Designing a nanobody against a Veg family protein

Target, a Veg family protein from a Lachnospiraceae bacterium: MRQPANMCRIYNLILNNIGKRVTVRENRGRNRYDTSEGIITEMHPYVFCVKVEGDFPETSKEVSYSYTDVLIKDVELRF

Starting nanobody: DVQLQESGGGLVQAGGSLRLSCAASGSIEDLKAIGWWRQAPGKEREFVARITNDDDEALADSVKGRFTISIDSAENTLALQMNRLKPEDTAVYYCFAIKLSSYWGQGTQVTVSS

Modelled complex:
Amino acid sequence: MRQPANMCRIYNLILNNIGKRVTVRENRGRNRYDTSEGIITEMHPYVFCVKVEGDFPETSKEVSYSYTDVLIKDVELRF
Amino acid sequence: DVQLQESGGGLVQAGGSLRLSCAASGSIEDLKAIGWWRQAPGKEREFVARITNDDDEALADSVKGRFTISIDSAENTLALQMNRLKPEDTAVYYCFAIKLSSYWGQGTQVTVSS
Repeated sequence: MRQPANMCRIYNLILNNIGKRVTVRENRGRNRYDTSEGIITEMHPYVFCVKVEGDFPETSKEVSYSYTDVLIKDVELRF
Repeated sequence: DVQLQESGGGLVQAGGSLRLSCAASGSIEDLKAIGWWRQAPGKEREFVARITNDDDEALADSVKGRFTISIDSAENTLALQMNRLKPEDTAVYYCFAIKLSSYWGQGTQVTVSS
């Protein structure tokens, strides 16, 4: 399978998990990773949106991630 | 762009039923997904249900067995049949759709009295 097929798989994975909880692990460089919990809320042509939980429910915020960052594993999703 | 208009909200007693509809400006068959979210006072938006273009249905655990989501292709509308309603179901219900981007309706109020 080529690069476009892998992107289709990532897009469809996220589409089928709209509204579900997701664990997001972000590579911050130099062996540092941030892990967040959230709900997938929106999709756009190149990015999808996650309502990421803050330390308190009222501090939740929308964060956008690119499908490309998922492809190269700079962003990892666990359902 | 996709325009979405909800209807069917209102006041209903606990244990009752209500049917919401969402009209879309383009063909629902061209959408990748269409569904419902809700927002209760003082709370964040909560996923309710959606159907994808592969006819995959998902409903939130809190509404499974009580709510049914469906598409009427002839009328080009999305419906949410809500049965055995509880006061906790009180919220503004938003239609949402995915085509190239995500699109939201203006919302319809559902109030369930005890």

The site combines the target's helical Y11, L15 and N16, the loop at I18 and G19, and a strand from I39 to M43 that leads into H44 and P45. Numbering runs sequentially along each chain, with no antibody scheme.

In the binder, K32 of CDR1 rests against target Y11 and L15, and R50 of CDR2 hydrogen-bonds to the backbone of target N16. CDR3 meets target I18, E42, M43 and H44, while the framework aromatics W37, F47 and W104 cover target G19, I39, T41 and E42.

All structures and binding changes here are computed predictions rather than observations. Each candidate makes substitutions in the reference, the best binder so far, and is compared with it; they carry forward only if the candidate becomes the reference.

1. What does T52L+N53R+L100I+S102E do to the starting design? The predicted effect is strongly negative, and no reliable pose emerges. In the reference, binder S102 lies against target E42 and hydrogen-bonds to the backbone of target M43. Glutamate would bring bulk and a like charge beside E42, a plausible cause, though the other substitutions may contribute.

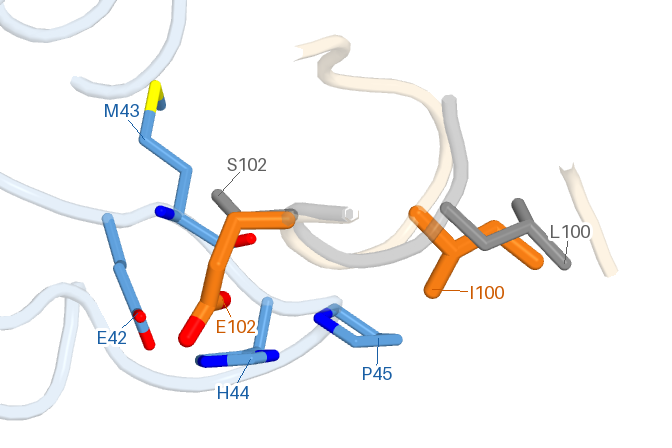
S102E and L100I are overlaid on the reference pose near target E42, M43, H44 and P45, with old side chains gray, new ones orange and target residues blue. These views use one predicted model apiece and draw its polar contacts as dashes; the discussion ignores those that don't recur across predictions.

2. How does I98L+L100R fare? Predicted affinity decreases sharply, and the binder's placement becomes uncertain. Binder I98 sits against the hydrophobic target residues I18 and M43, whereas L100 only grazes the site. Leucine's different branching may fit poorly, or the long, charged arginine may be hard to accommodate.

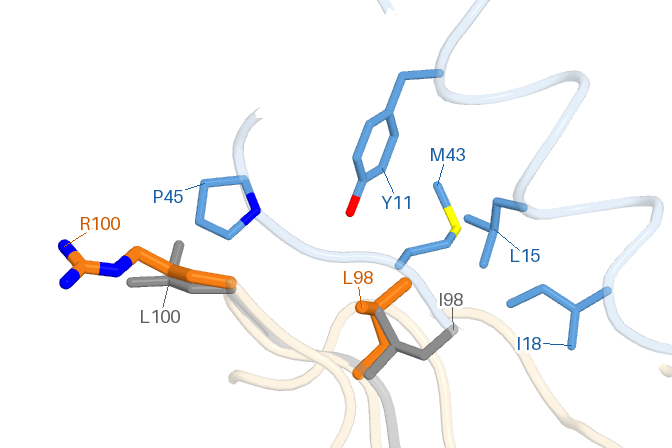
I98L and L100R appear with target Y11, L15, I18, M43 and P45.

3. What follows from F96K+I98D+S102N? The modelled interface deteriorates severely, leaving no dependable pose. Binder F96 and I98 both cover target I18 in the reference. Charged replacements would have to shed water to lie on that nonpolar surface, which is probably costly, and asparagine may also disturb the bonds of binder S102.

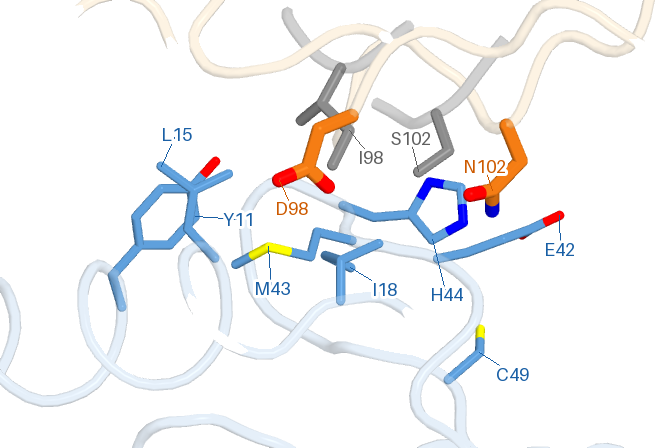
I98D and S102N are laid onto the reference pose near target I18, E42 and M43.

4. Does F96L+I98H+S101G change the prediction? Yes, the effect is strongly negative, with no settled binding geometry. Histidine puts a polar ring where binder I98 meets target I18 and M43, leucine removes the aromatic ring at 96, and glycine removes the serine side chain beside target H44. Any of these could matter.

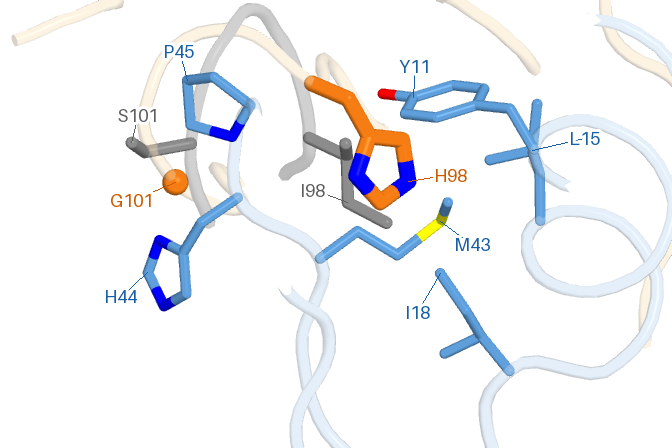
I98H and S101G are shown with target I18, M43, H44 and P45.

5. What happens with I98V+L100I? Predicted affinity decreases. The shorter V98 touches target L15 in place of I18 and M43, while I100 settles against target P45. Binder E44 also loses its hydrogen bond to target S60, and binder W104 its packing with target E42, suggesting that even conservative CDR3 changes can shift the framework's fit.

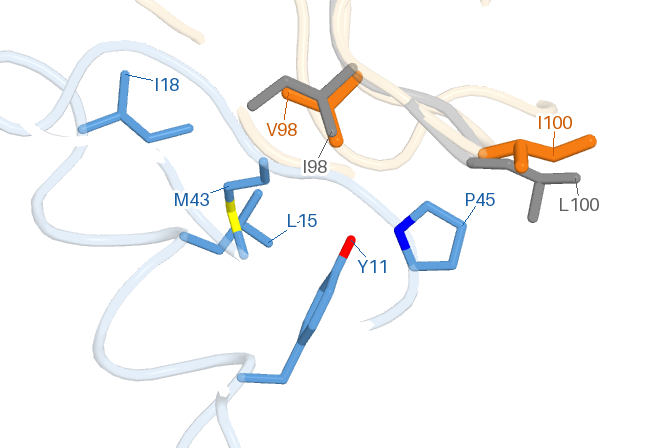
I98V and L100I are drawn beside target L15, I18, M43 and P45.

6. How does E29R+K32Q+T52I compare? The modelled interface improves, and this candidate becomes the reference. Q32 keeps lysine's packing with target Y11 and L15 and adds a hydrogen bond to Y11. I52 rests on target L15 and N16, which threonine only brushes, while position 29 makes no lasting contact either way. Binder I98 gains target L15 and binder L100 a backbone hydrogen bond to target Y11, although binder S101 loses its hold on target H44. Better coverage of the helix is the likely benefit.

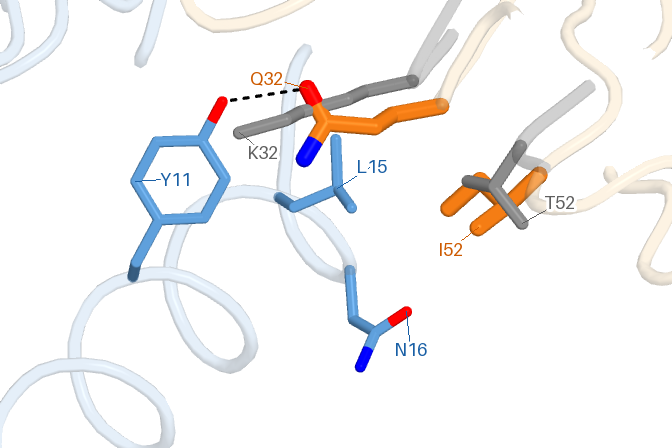
K32Q and T52I appear with target Y11, L15 and N16.

7. What comes of F96W+I98L+L100S+S101F? Predicted affinity decreases steeply, and no trustworthy pose is found. Binder I98 now spans target L15, I18 and M43. Reshaping it while adding larger rings at 96 and 101 may keep CDR3 from seating, but no single substitution can be blamed.

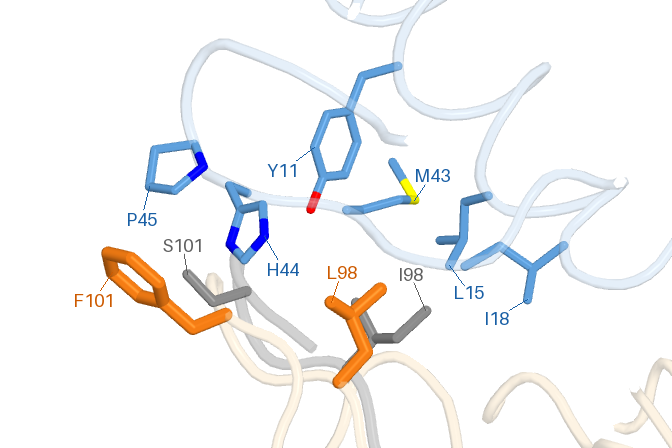
I98L and S101F are shown among target L15, I18, M43, H44 and P45.

8. Where does Q32D+D54T lead? The predicted effect is positive, and both substitutions enter the reference. Like glutamine, D32 hydrogen-bonds to target Y11 and lies against Y11 and L15. Position 54 has no stable contact before or after. Binder L100 gains packing with target Y11, which may help, but the contacts do not reveal which substitution is responsible.

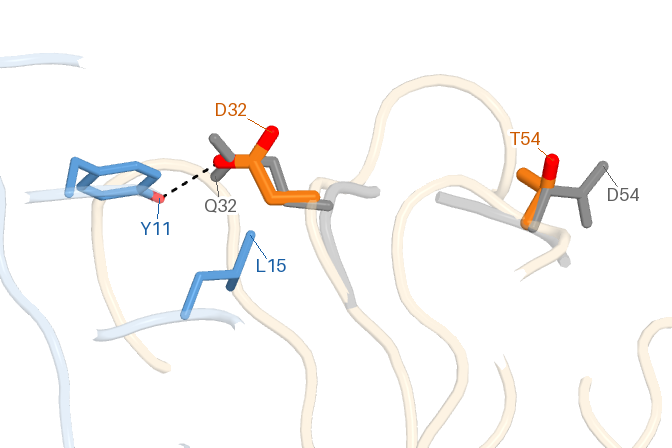
Q32D and D54T are drawn with target Y11 and L15.

9. What is the effect of R50Q+F96Y+S102Y? The modelled interface deteriorates greatly, with no clear pose. Tyrosine may be too large for the place where binder S102 meets the target strand, and Y96 adds a hydroxyl near nonpolar target I18. Binder R50 only skims target N16 and I18 in this reference, so its part is unclear.

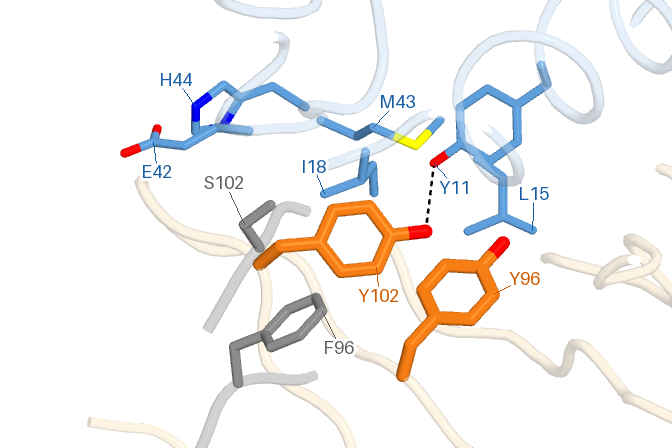
S102Y and F96Y appear near target I18, E42, M43 and H44.

10. How does the binder respond to A33D+S102V? Its predicted affinity decreases sharply, and it cannot be placed reliably. Valine lacks the hydroxyl that binder S102 can offer the backbone of target M43. Aspartate introduces a charge where binder A33 lightly meets target L15, so either change could be harmful.

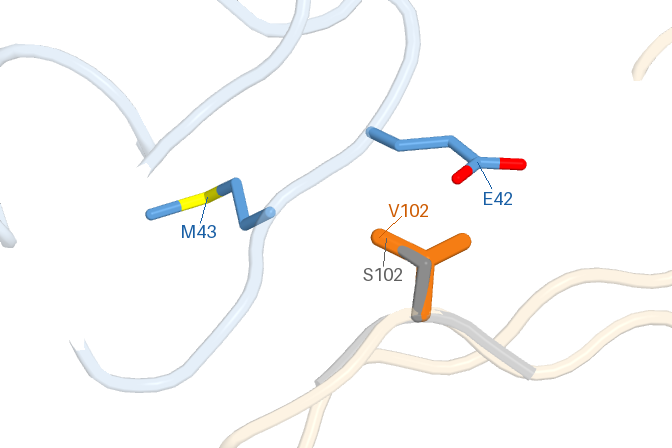
S102V is overlaid on the reference pose beside target E42 and M43.

11. What about F96W+I98F+S101T+S102F? The predicted effect is heavily negative, and the pose is unresolved. Every replacement is larger than the original. Crowding over target L15, I18 and M43 could stop binder residue 102 from approaching closely enough to pair with the M43 backbone.

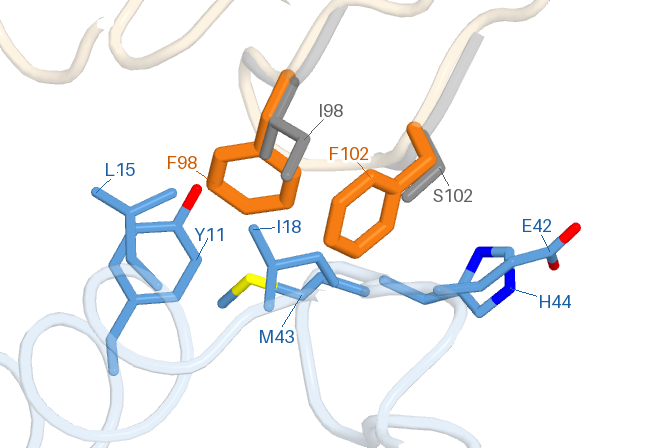
S102F and I98F are laid onto the reference pose near target L15, I18, E42 and M43.

12. What do the smaller side chains of L100A+S102G bring? The modelled interface deteriorates badly, with no convincing pose. Alanine trims the leucine that leans on target Y11. Glycine could still pair with the backbone of target M43, but it has no hydroxyl and is more flexible, so small size alone may not suffice at 102.

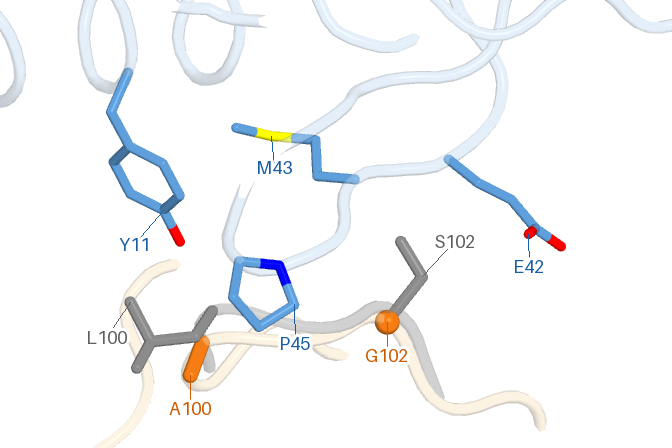
L100A and S102G are overlaid on the reference pose with target Y11, E42, M43 and P45.

13. How does D32N+F96Y+S101G+S102N turn out? Predicted affinity decreases greatly, and no firm pose remains. Asparagine at 32 could in principle keep the hydrogen bond to target Y11. Suspicion therefore falls more on CDR3, where the contacts with target I18, E42 and M43 are at stake, though nothing is isolated.

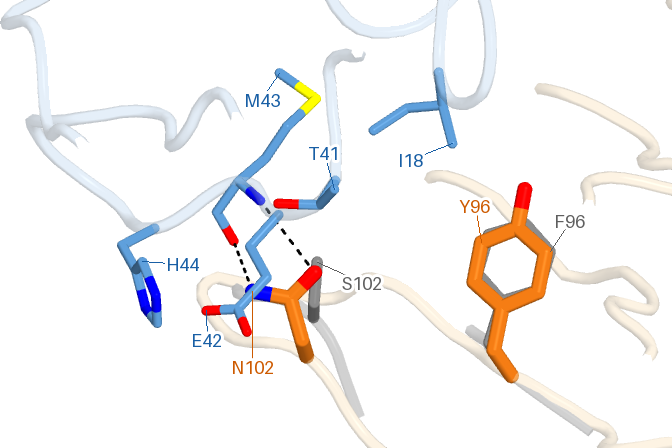
S102N and F96Y are shown with target I18, T41, E42, M43 and H44.

14. What results from D32K+I98V? The predicted effect is strongly negative. K32 still touches target Y11 but gives up aspartate's hydrogen bond to it and the contact with target L15. V98 retains only target L15, losing I18 and M43 as in candidate 5, and binder L100 no longer packs against target Y11. Valine seems too short to span the hydrophobic patch.

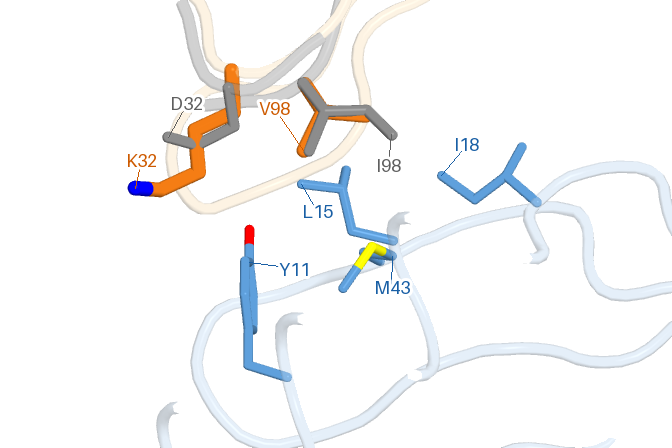
I98V and D32K appear with target Y11, L15, I18 and M43.

15. Does D32S+I52L+L100H+S101D make a difference? Yes, the modelled interface deteriorates. S32 loses target Y11, L52 loses target L15, and H100 keeps the backbone hydrogen bond to Y11 but not the packing. New hydrogen bonds, from binder D101 to target H44 and binder R45 to target K51, apparently fail to offset the looser grip on the helix. Binder R50 also nears the like-charged target K20.

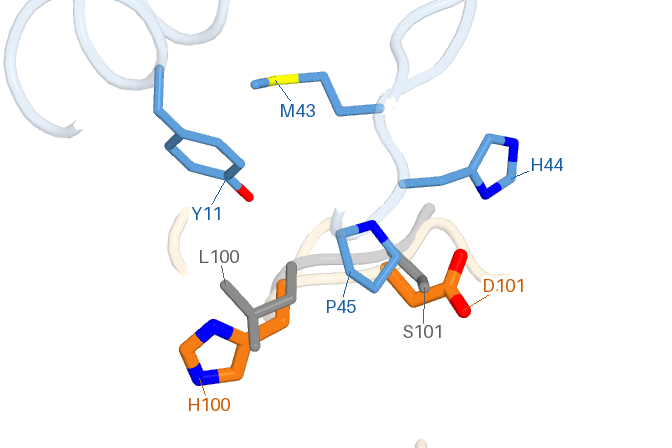
L100H and S101D are drawn beside target Y11, M43, H44 and P45.

16. How does F96W+S101K perform? Predicted affinity decreases by a wide margin. W96 still meets target I18, and K101 reaches target P45, but binder I98 loses I18 and binder L100 loses its packing with target Y11. One reading is that the larger side chains displace their CDR3 neighbours.

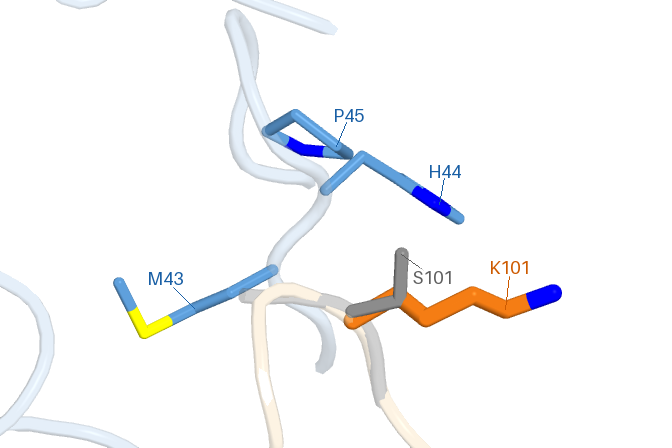
S101K is shown with target M43, H44 and P45.

17. What does A33P+S101I produce? The predicted effect is severely negative, without a credible pose. Binder A33 only brushes target L15, and binder S101 only skirts target M43 to P45, so lost contacts explain little. Proline and the branched isoleucine may instead constrain the binder's backbone unfavorably.

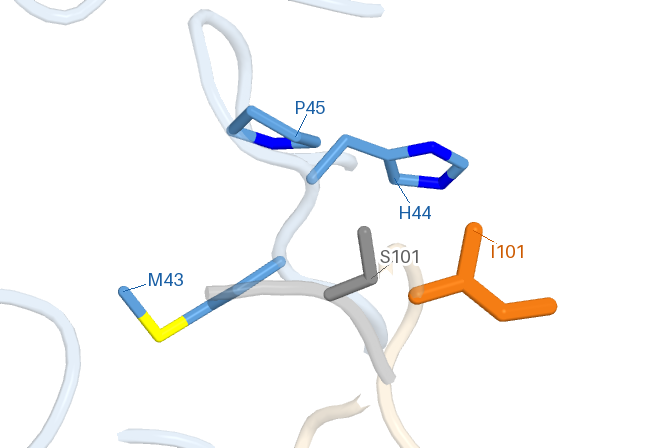
S101I appears beside target M43, H44 and P45.

18. What happens with D32Q+E57T+A58L+L100A? Predicted affinity increases, making this the reference. L58 reaches target G19 and K20, where alanine has no lasting contact. Q32 keeps aspartate's contacts, position 57 stays unengaged, and A100 retains the backbone hydrogen bond to target Y11 while losing leucine's Y11 packing and the backbone bond to target H44. Binder W37 trades target G19 for I40, and binder F47 and R45 gain target I39 and K51, respectively. The wider footprint plausibly explains the gain, though L58 is not tested alone. Alanine's acceptability here also points toward S102G as the trouble in candidate 12.

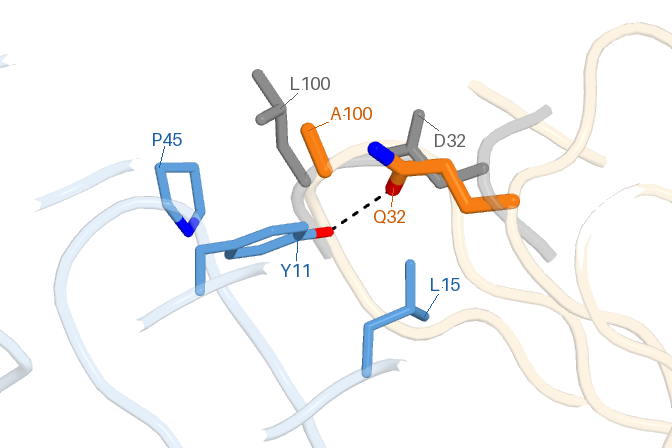
L100A and D32Q are drawn with target Y11, L15 and P45.

19. How does A33M+S101F+S102L fare? The modelled interface deteriorates drastically, and the pose is uncertain. Bulky hydrophobic residues replace small ones near target L15 and along target E42 to P45. Crowding and the loss of the binder's S102 hydroxyl are both reasonable explanations.

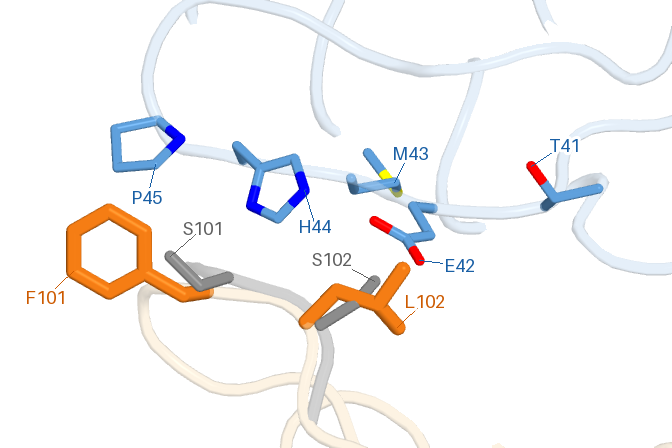
S102L and S101F are laid onto the reference pose near target E42, M43, H44 and P45.

The best design overall is candidate 18, which carries E29R+K32Q+T52I+D54T+E57T+A58L+L100A relative to the start. Its interface is modelled with confidence, and its predicted binding is far better than the starting nanobody's.

Final sequence: DVQLQESGGGLVQAGGSLRLSCAASGSIRDLQAIGWWRQAPGKEREFVARIINTDDTLLADSVKGRFTISIDSAENTLALQMNRLKPEDTAVYYCFAIKASSYWGQGTQVTVSS

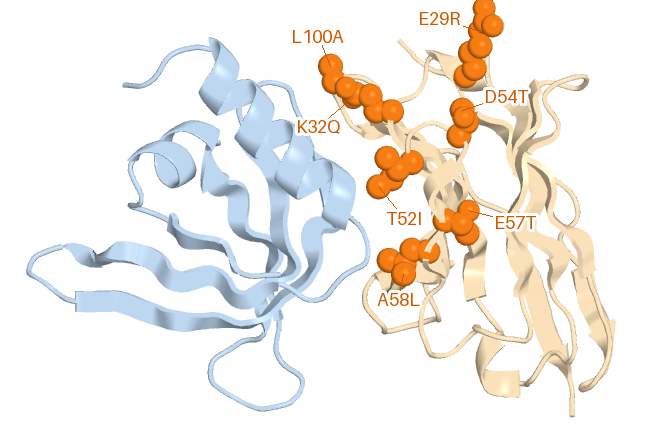
The whole final complex shows the target in pale blue and the binder in pale orange, with side chains that differ from the start as orange spheres.

What does this target want from a binder? The predictions favor a CDR3 with F96 on target I18, I98 across target L15, I18 and M43, and a small, hydroxyl-bearing S102 bonded to the M43 backbone. Every candidate altering one of these fares worse, although always alongside other substitutions. Around them, binder W37, F47 and W104 supply aromatic cover for the target strand. Binder R45 forms salt bridges with target E42 and E62, binder E44 hydrogen-bonds to target S60, and binder R50 to the backbone of target N16 and I18.

The predicted gains lie around this core. They go with glutamine or aspartate at binder position 32 to hydrogen-bond with target Y11, isoleucine at 52 against the helix, and leucine at 58 over target G19 and K20. Binder position 100 bonds through its backbone and can be as small as alanine. The predictions argue against charge, added bulk or altered shape at binder positions 96 and 98, against replacing S102, and, more tentatively, against changing the small A33 and S101, however light their contacts look.